# Exploring a minibinder's interface with IalB

The target is invasion associated locus B (IalB) protein from the Rhizobium/Agrobacterium group.

Target sequence: MKFCYLTAVFAIAAAASANAQPTMVKQYDAWGVYSYQTGSSPTCYMLTIPADERPADVDHGDNFFLLAPTKAAHAEYEPQALMGYRLKAGAPVSARIGDERFHMMSDGKSAWLRKPTRIPDMIDAMRGGSEMIIKATSRRGTKTTYTYSLTGVTAALKHLKECD

Starting binder: NMTKKEQKVFEALLNYFIDEVKEINIKSSLASFARLFTLANILRSFKAGYIKDEKSEEAQKFEKAFSELKKKYDEALDSEDDQ

A model of the two together, with the target as the first chain:
């Protein structure tokens, strides 16, 4: 069996190494859009940090929500929660935007949608919402809640699509 | 203020990358490897913008972690034919 998808990822990484350029940064309220050159055209991604981290009296490390390029079917960009701590294996991770709830898989310090077919639904919910609430459990058993602002997400997503 | 914010983001993502490369192994999914290579591209874009000295502590930490990731990926590829 050939690892064609990983081969493509490796080629992109190698090209980035050869043609690295400074990241162009544009901030849309809570969301930063960044780009890098991996060939004849730029590749964009976007990220934000939590507006609120609970419990307040715990060191949460550095936490991010990232939309980055993916080769997976159903979307050009994959939403990921990157945690400043290791997640408890087998414990649920969820995202909520208004009335929409999304189940996430986790491994180590990251979480992503359990069903990739829900990625377009999550991105649409992000456009329509004001906050995204991530709930998780640390390896040591601490239940955490992160509030990510969705202010600026629609403008950031437009930049991501056009990526110039 | 954008530069200081970007530097904080870079340092946090670099530490995240280093930690995840330590834990990834031959049993990890192809998707997990793909995600780390995507993060490596992100980190290279920050490195090129903020670190011109390839001997800096941050640049050396990144290159060491990336070399380890590549080695683990090569090992995973070699095991495919037999396993």
């Amino acid at each position: 069996m050939k690892f064609c998808y990983l081969t493509a990822v490796f080629a992109i990484a190698a090209a980035a190494s050869a043609n690295a350029q400074p990241t162009m940064v544009k901030q849309y309220d809570a969301w930063g859009v960044y780009s890098y050159q991996t060939g004849s055209s730029p590749t964009c991604y976007m990220l934000t940090i939590p507006a609120d981290e609970r419990p307040a009296d715990v060191d949460h490390g550095d936490n991010f929500f990232l939309l980055a390029p993916t080769k997976a079917a159903h979307a050009e960009y994959e939403p990921q929660a990157l945690m400043g701590y290791r997640l408890k294996a087998g414990a649920p991770v969820s995202a909520r935007i208004g009335d929409e709830r999304f189940h996430m898989m986790s491994d180590g310090k990251s979480a992503w949608l359990r069903k990739p077919t829900r990625i377009p639904d999550m991105i649409d919910a992000m456009r329509g919402g004001s906050e995204m609430i991530i709930k998780a459990t640390s390896r040591r058993g601490t239940k955490t809640t992160y509030t990510y602002s969705l202010t600026g997400v629609t403008a950031a997503l437009k930049h991501l699509k056009e990526c110039d | 203020n954008m530069t200081k914010k970007e530097q904080k983001v870079f340092e946090a993502l670099l530490n995240y990358f280093i930690d995840e490369v330590k834990e990834i192994n031959i049993k990890s999914s192809l998707a997990s490897f793909a995600r780390l290579f995507t993060l490596a591209n992100i980190l290279r874009s920050f490195k090129a913008g903020y670190i011109k000295d390839e001997k800096s502590e941050e640049a050396q930490k990144f290159e060491k972690a990336f070399s380890e990731l590549k080695k683990k990926y090569d090992e995973a590829l070699d095991s495919e034919d037999d396993q």

All structures, and all verdicts on whether binding strengthens, weakens or holds steady, are computed rather than measured.

## Design 1

Does Glu80→Asp confer improved recognition of the target?

Result: No; predicted recognition is unaffected. Glu80, in the binder's third helix, only grazes target Lys2, and the shorter Asp makes no lasting contact, so little seems to be at stake. The starting binder remains the template, the best design so far.

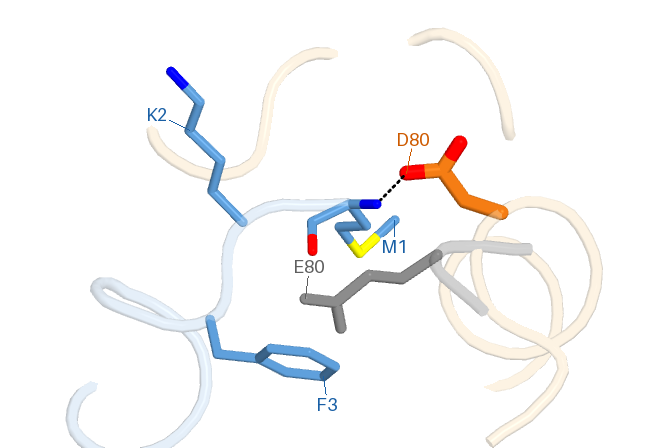
Glu80→Asp near target Lys2, with the old side chain gray, the new one orange and target residues blue. In every panel, a dashed line is a polar contact in that particular model; the text follows the consensus of the predictions, so the two can differ.

## Design 2

Does the Lys5→Met/Leu30→Glu/Tyr73→Phe/Glu80→Tyr variant hold on to the target more tightly?

Result: Seemingly not; its modelled grip stays similar. The binder shifts, and the packing of position 30 (second helix) on target Leu6 and position 73 (third helix) on target Leu6 and Phe10 fades. These contacts may be dispensable, and the template stays.

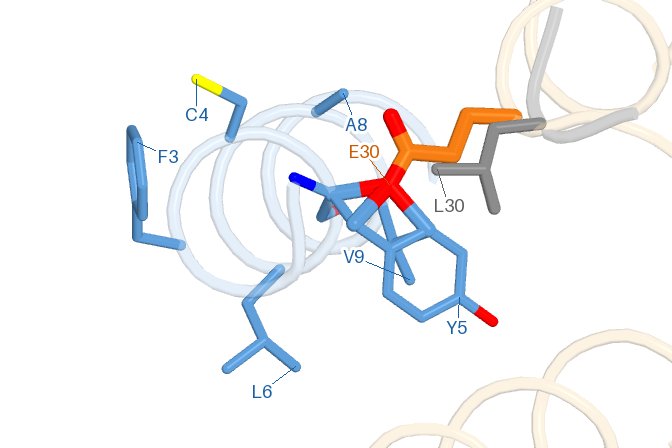
Leu30→Glu beside target Tyr5 and Leu6.

## Design 3

Would the Asp19→Val/Ser45→Val/Ala48→Ser/Glu80→Asp variant be preferred over the template for engaging the target?

Result: No, the template is predicted to bind better. Its first-helix Asp19 forms a salt bridge with target Lys109, which valine cannot do, and its second-helix Ser45 rests against target Tyr36. The variant cannot be placed reliably, so the cause remains uncertain.

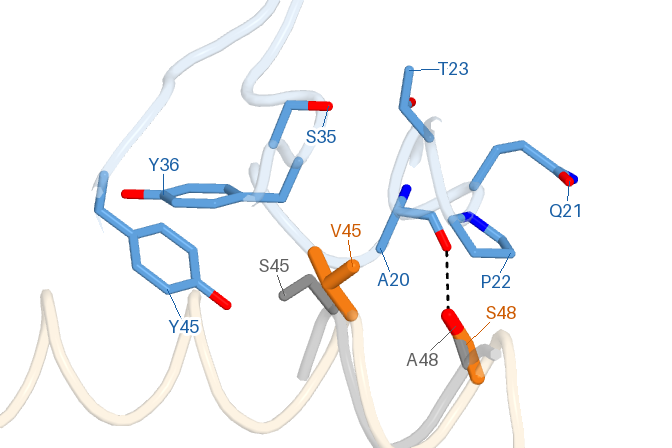
Ser45→Val/Ala48→Ser near target Ala20, Gln21 and Tyr36.

## Design 4

Is the Ile42→Asp variant predicted to be the better binder here?

Result: No, predicted far worse. Ile42, in the second helix, nestles against target Tyr45 and Leu66, whereas with Asp no convincing bound arrangement emerges. A charged group probably pays heavily for leaving water to sit on this hydrophobic patch.

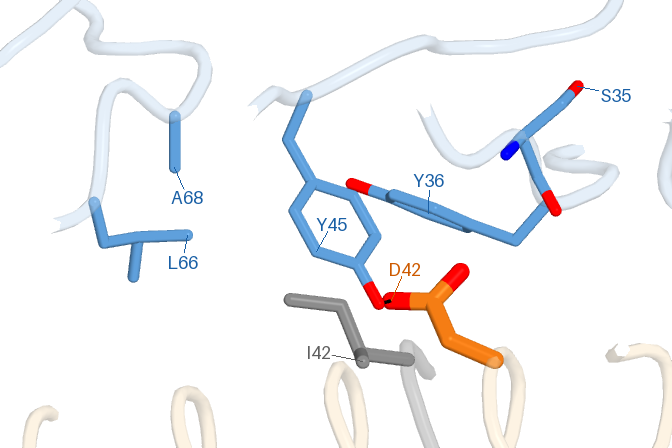
Ile42→Asp among target Tyr36, Tyr45 and Leu66.

## Design 5

Does Tyr16→Ile confer improved recognition of the target?

Result: Yes, predicted recognition improves greatly. First-helix Tyr16 lies against target Leu82 and Lys109 and hydrogen-bonds to Ser110. Ile gives up that bond, keeps the packing and adds target Phe64 as the binder resettles. A compact, branched hydrocarbon seems to fit this largely nonpolar surface better. This design becomes the template.

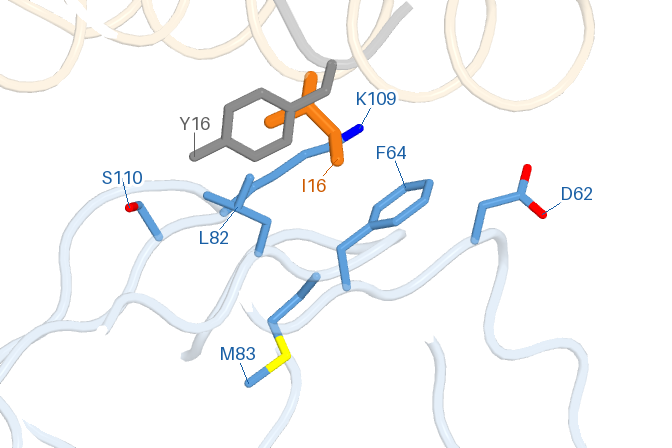
Tyr16→Ile with target Phe64, Leu82, Lys109 and Ser110.

## Design 6

Does the Glu20→Asn variant hold on to the target more tightly?

Result: Seemingly yes, by prediction. First-helix Glu20 hydrogen-bonds to the backbone of target Lys109 and Ser110. Asn keeps the Lys109 bond and engages Ser110 itself, while a shift brings binder Ile16 onto target Met83. A short, neutral amide, able to both donate and accept hydrogen bonds, may suit this site better. Asn20 joins the template.

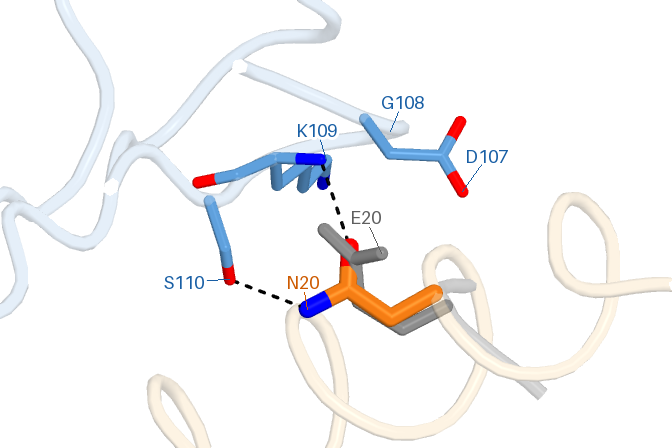
Glu20→Asn beside target Gly108, Lys109 and Ser110.

## Design 7

Would the Phe37→Glu variant be preferred over the template for engaging the target?

Result: No; neither is expected to bind better. Second-helix Phe37 meets target Phe10 and Ala13 in the starting binder but has no stable partner in the current template. Glu finds none either, which likely explains the tie. The template is unchanged.

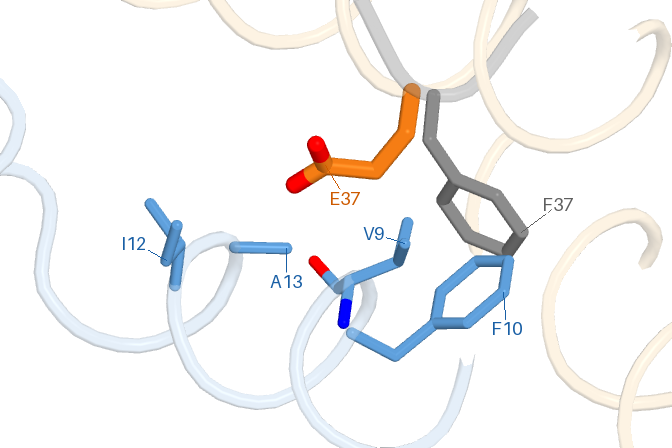
Phe37→Glu near target Val9, Phe10 and Ala13.

## Design 8

Is the Gly49→Ala variant predicted to be the better binder here?

Result: No, predicted comparable. Second-helix Gly49 makes no persistent contact, and Ala merely brushes target Gln21 and Thr23 as the binder shifts. That is apparently too little to matter, and the template keeps Gly49.

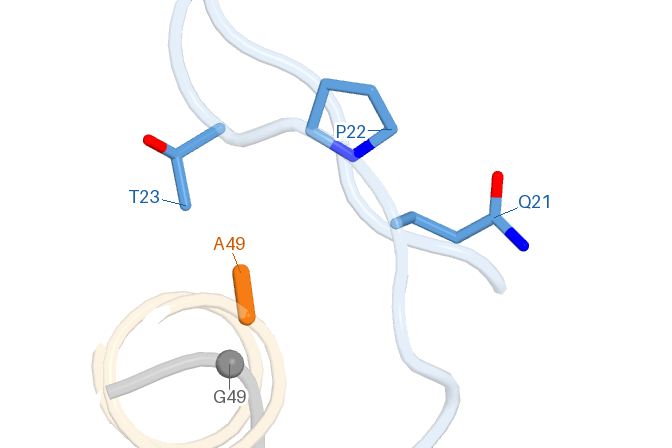
Gly49→Ala near target Gln21, Pro22 and Thr23.

## Design 9

Does Asn1→Leu/Asn20→Phe/Glu23→Gln/Ile42→Val confer improved recognition of the target?

Result: No, computed recognition worsens sharply. Phe20 loses the hydrogen bonds to target Lys109 and Ser110, and neutral Gln23, in the first helix, trades a salt bridge with target Arg86 for a hydrogen bond to Asp107. Val42 still meets target Tyr45 and Leu66. The polar losses are plausible causes, but no mutation is isolated.

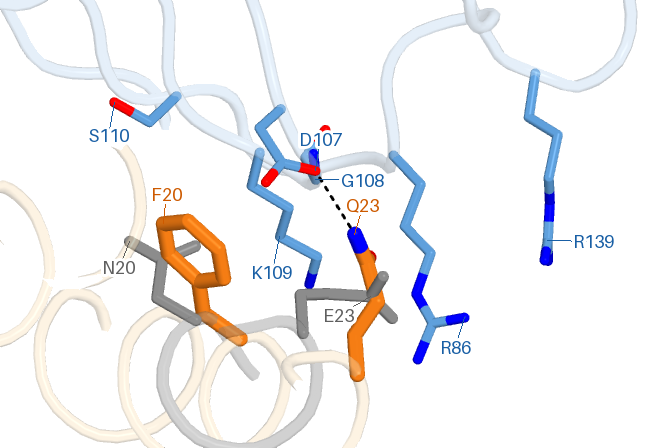
Asn20→Phe/Glu23→Gln with target Arg86, Asp107 and Ser110.

## Design 10

Does the Ala34→Trp/Phe37→Leu/Phe46→Thr/Asp81→Tyr variant hold on to the target more tightly?

Result: Seemingly not; its predicted grip loosens. In the second helix, Phe46 leans on target Tyr34, whereas Thr meets target Pro22 instead. Trp34 and Leu37 gain contact with target Val9, and position 81 stays unengaged. Losing the aromatic pairing may outweigh the gains, though the effects cannot be separated.

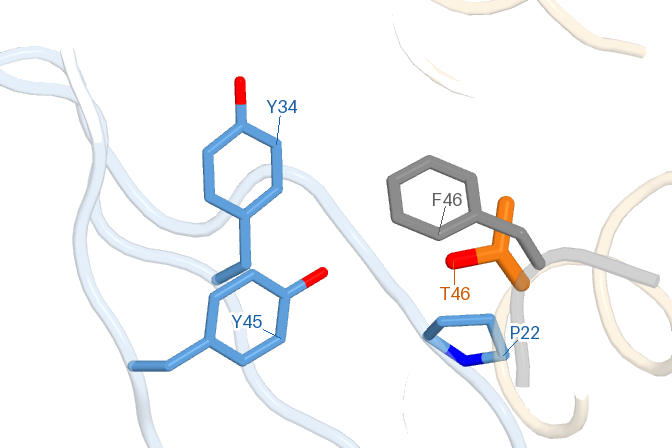
Phe46→Thr with target Pro22, Tyr34 and Tyr45.

## Design 11

Would the Asp19→Trp/Asn20→Tyr/Ile42→Phe/Asp82→Glu variant be preferred over the template for engaging the target?

Result: No, the template is computed to bind far better. Trp19 forfeits salt bridges to target Arg86 and Lys109, and Tyr20 bonds to the target backbone at Asp107 in place of Asn's partners. Phe42 additionally reaches target Tyr34 and Leu47, and the binder shifts. Lost charge pairing or added bulk could each be responsible.

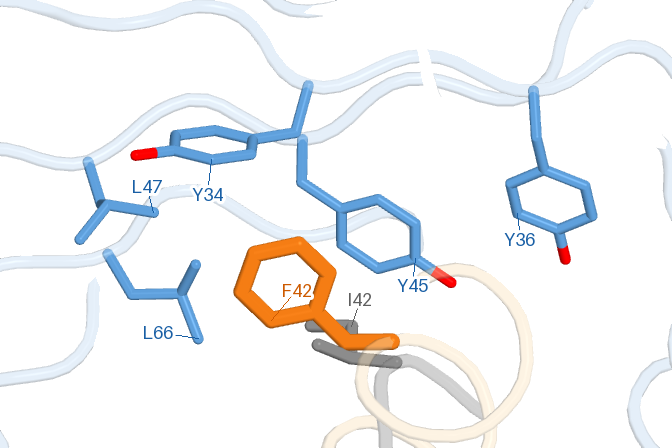
Ile42→Phe among target Tyr34, Tyr45, Leu47 and Leu66.

## Design 12

Is the Ser32→Glu variant predicted to be the better binder here?

Result: No, predicted comparable. Second-helix Ser32 skims target Trp112. Glu lies more fully against that ring but brings its negative charge near target Asp107, so the effects may cancel. The template keeps Ser32.

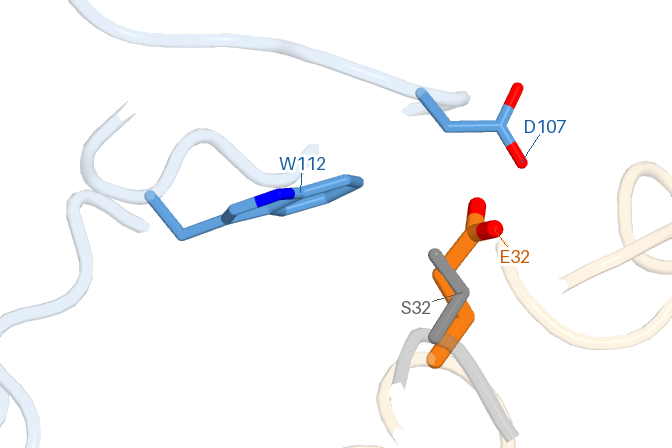
Ser32→Glu beside target Asp107 and Trp112.

## Design 13

Does Thr38→Ile confer improved recognition of the target?

Result: No, predicted recognition worsens greatly. Second-helix Thr38 lightly touches target Ala68 and Pro69, and Ile adds only a faint contact with target Gln80. These contacts do not explain the drop. The binder does shift, however, and its Asp19 loses the salt bridge to target Arg86.

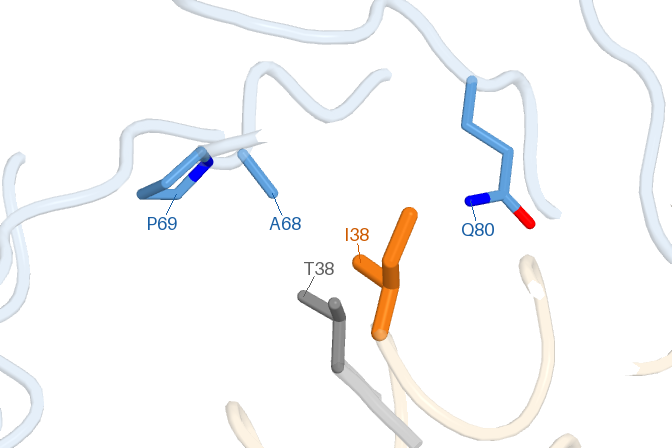
Thr38→Ile near target Ala68, Pro69 and Gln80.

## Design 14

Does the Leu13→Met/Asn20→Pro/Ile24→Val/Arg44→Val variant hold on to the target more tightly?

Result: Seemingly not; its modelled grip is much looser. First-helix Met13 preserves contact with target Phe64, but Pro20 abandons the bonds to target Lys109 and Ser110. Lacking a backbone amide hydrogen, proline may also distort the helix, though the other mutations could contribute.

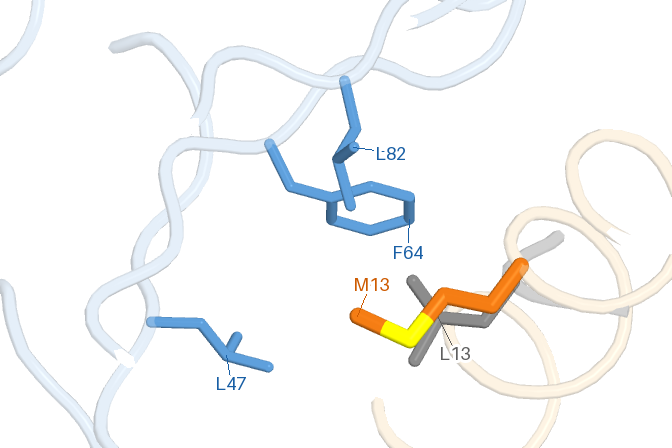
Leu13→Met with target Leu47, Phe64 and Leu82.

## Design 15

Would the Arg35→Ile variant be preferred over the template for engaging the target?

Result: No, the template is expected to bind far better. Second-helix Arg35 lies along target Gln80 and Trp112 and forms a salt bridge with Glu78. Ile retains the first two partners but loses Glu78, suggesting that arginine's reach and positive charge matter here.

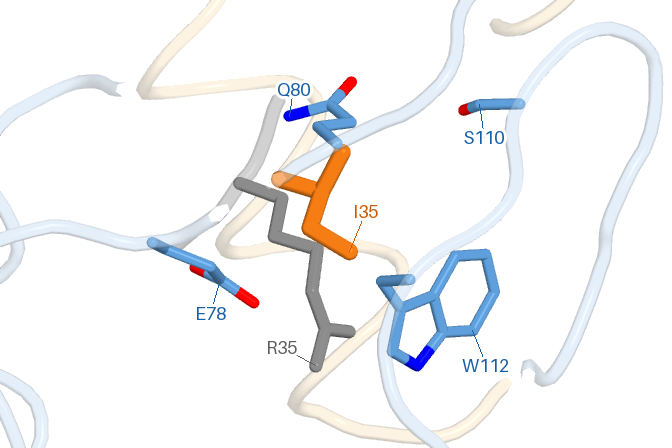
Arg35→Ile with target Glu78, Gln80 and Trp112.

## Design 16

Is the Val9→Ile/Phe37→Glu/Ser45→Gly/Gly49→Ala variant predicted to be the better binder here?

Result: Yes, predicted better. First-helix Ile9 stays on target Phe64, while Gly45 touches target Tyr36 more lightly than Ser does. Glu37 now rests on target Val9 and Phe10, Ala49 on target Gln21, and binder Phe46 and Tyr50 on target Thr23. Removing the side chain at 45 may let the second helix settle closer. Phe37→Glu and Gly49→Ala are each neutral alone, so the gain presumably comes from the other mutations or the combination. All four are kept.

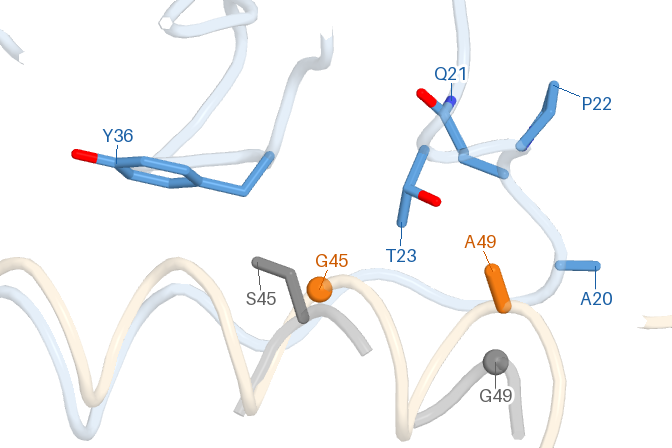
Ser45→Gly/Gly49→Ala near target Gln21, Thr23 and Tyr36.

## What does this target want from a binder?

Design 16 is the best overall, predicted to bind far better than the start. It carries Val9→Ile/Tyr16→Ile/Glu20→Asn/Phe37→Glu/Ser45→Gly/Gly49→Ala.

Final binder: NMTKKEQKIFEALLNIFIDNVKEINIKSSLASFARLETLANILRGFKAAYIKDEKSEEAQKFEKAFSELKKKYDEALDSEDDQ

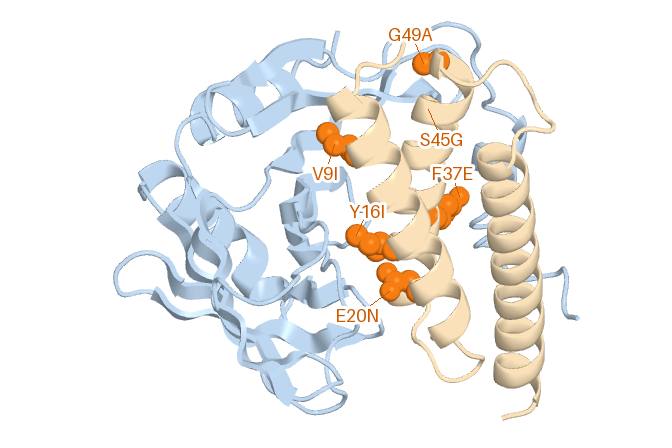
The whole final complex, with the target pale blue, the binder pale orange and side chains that differ from the start as orange spheres.

On the binder's first helix, the predictions favor aliphatic side chains at 9, 13 and 16 around target Phe64, with the clearest evidence for Ile over Tyr at 16. They also favor a short amide at 20 for target Lys109 and Serine 110. Acidic residues at 19 and 23 pair with target Arg86, although their support comes only from combined mutations.

On the second helix, the predictions favor a long, positive Arg35 facing target Glu78, a hydrophobic Ile42 on target Tyr45 and Leu66, and Thr at 38. More tentatively, they favor an aromatic residue at 46 and small ones at 45 and 49.

They argue against Asp at 42 and Ile at 35 or 38, and every design with an aromatic residue or proline at 20 fares far worse, always alongside other mutations. The single changes tried at the lightly engaged positions 32, 37, 49 and 80 leave predicted binding about the same.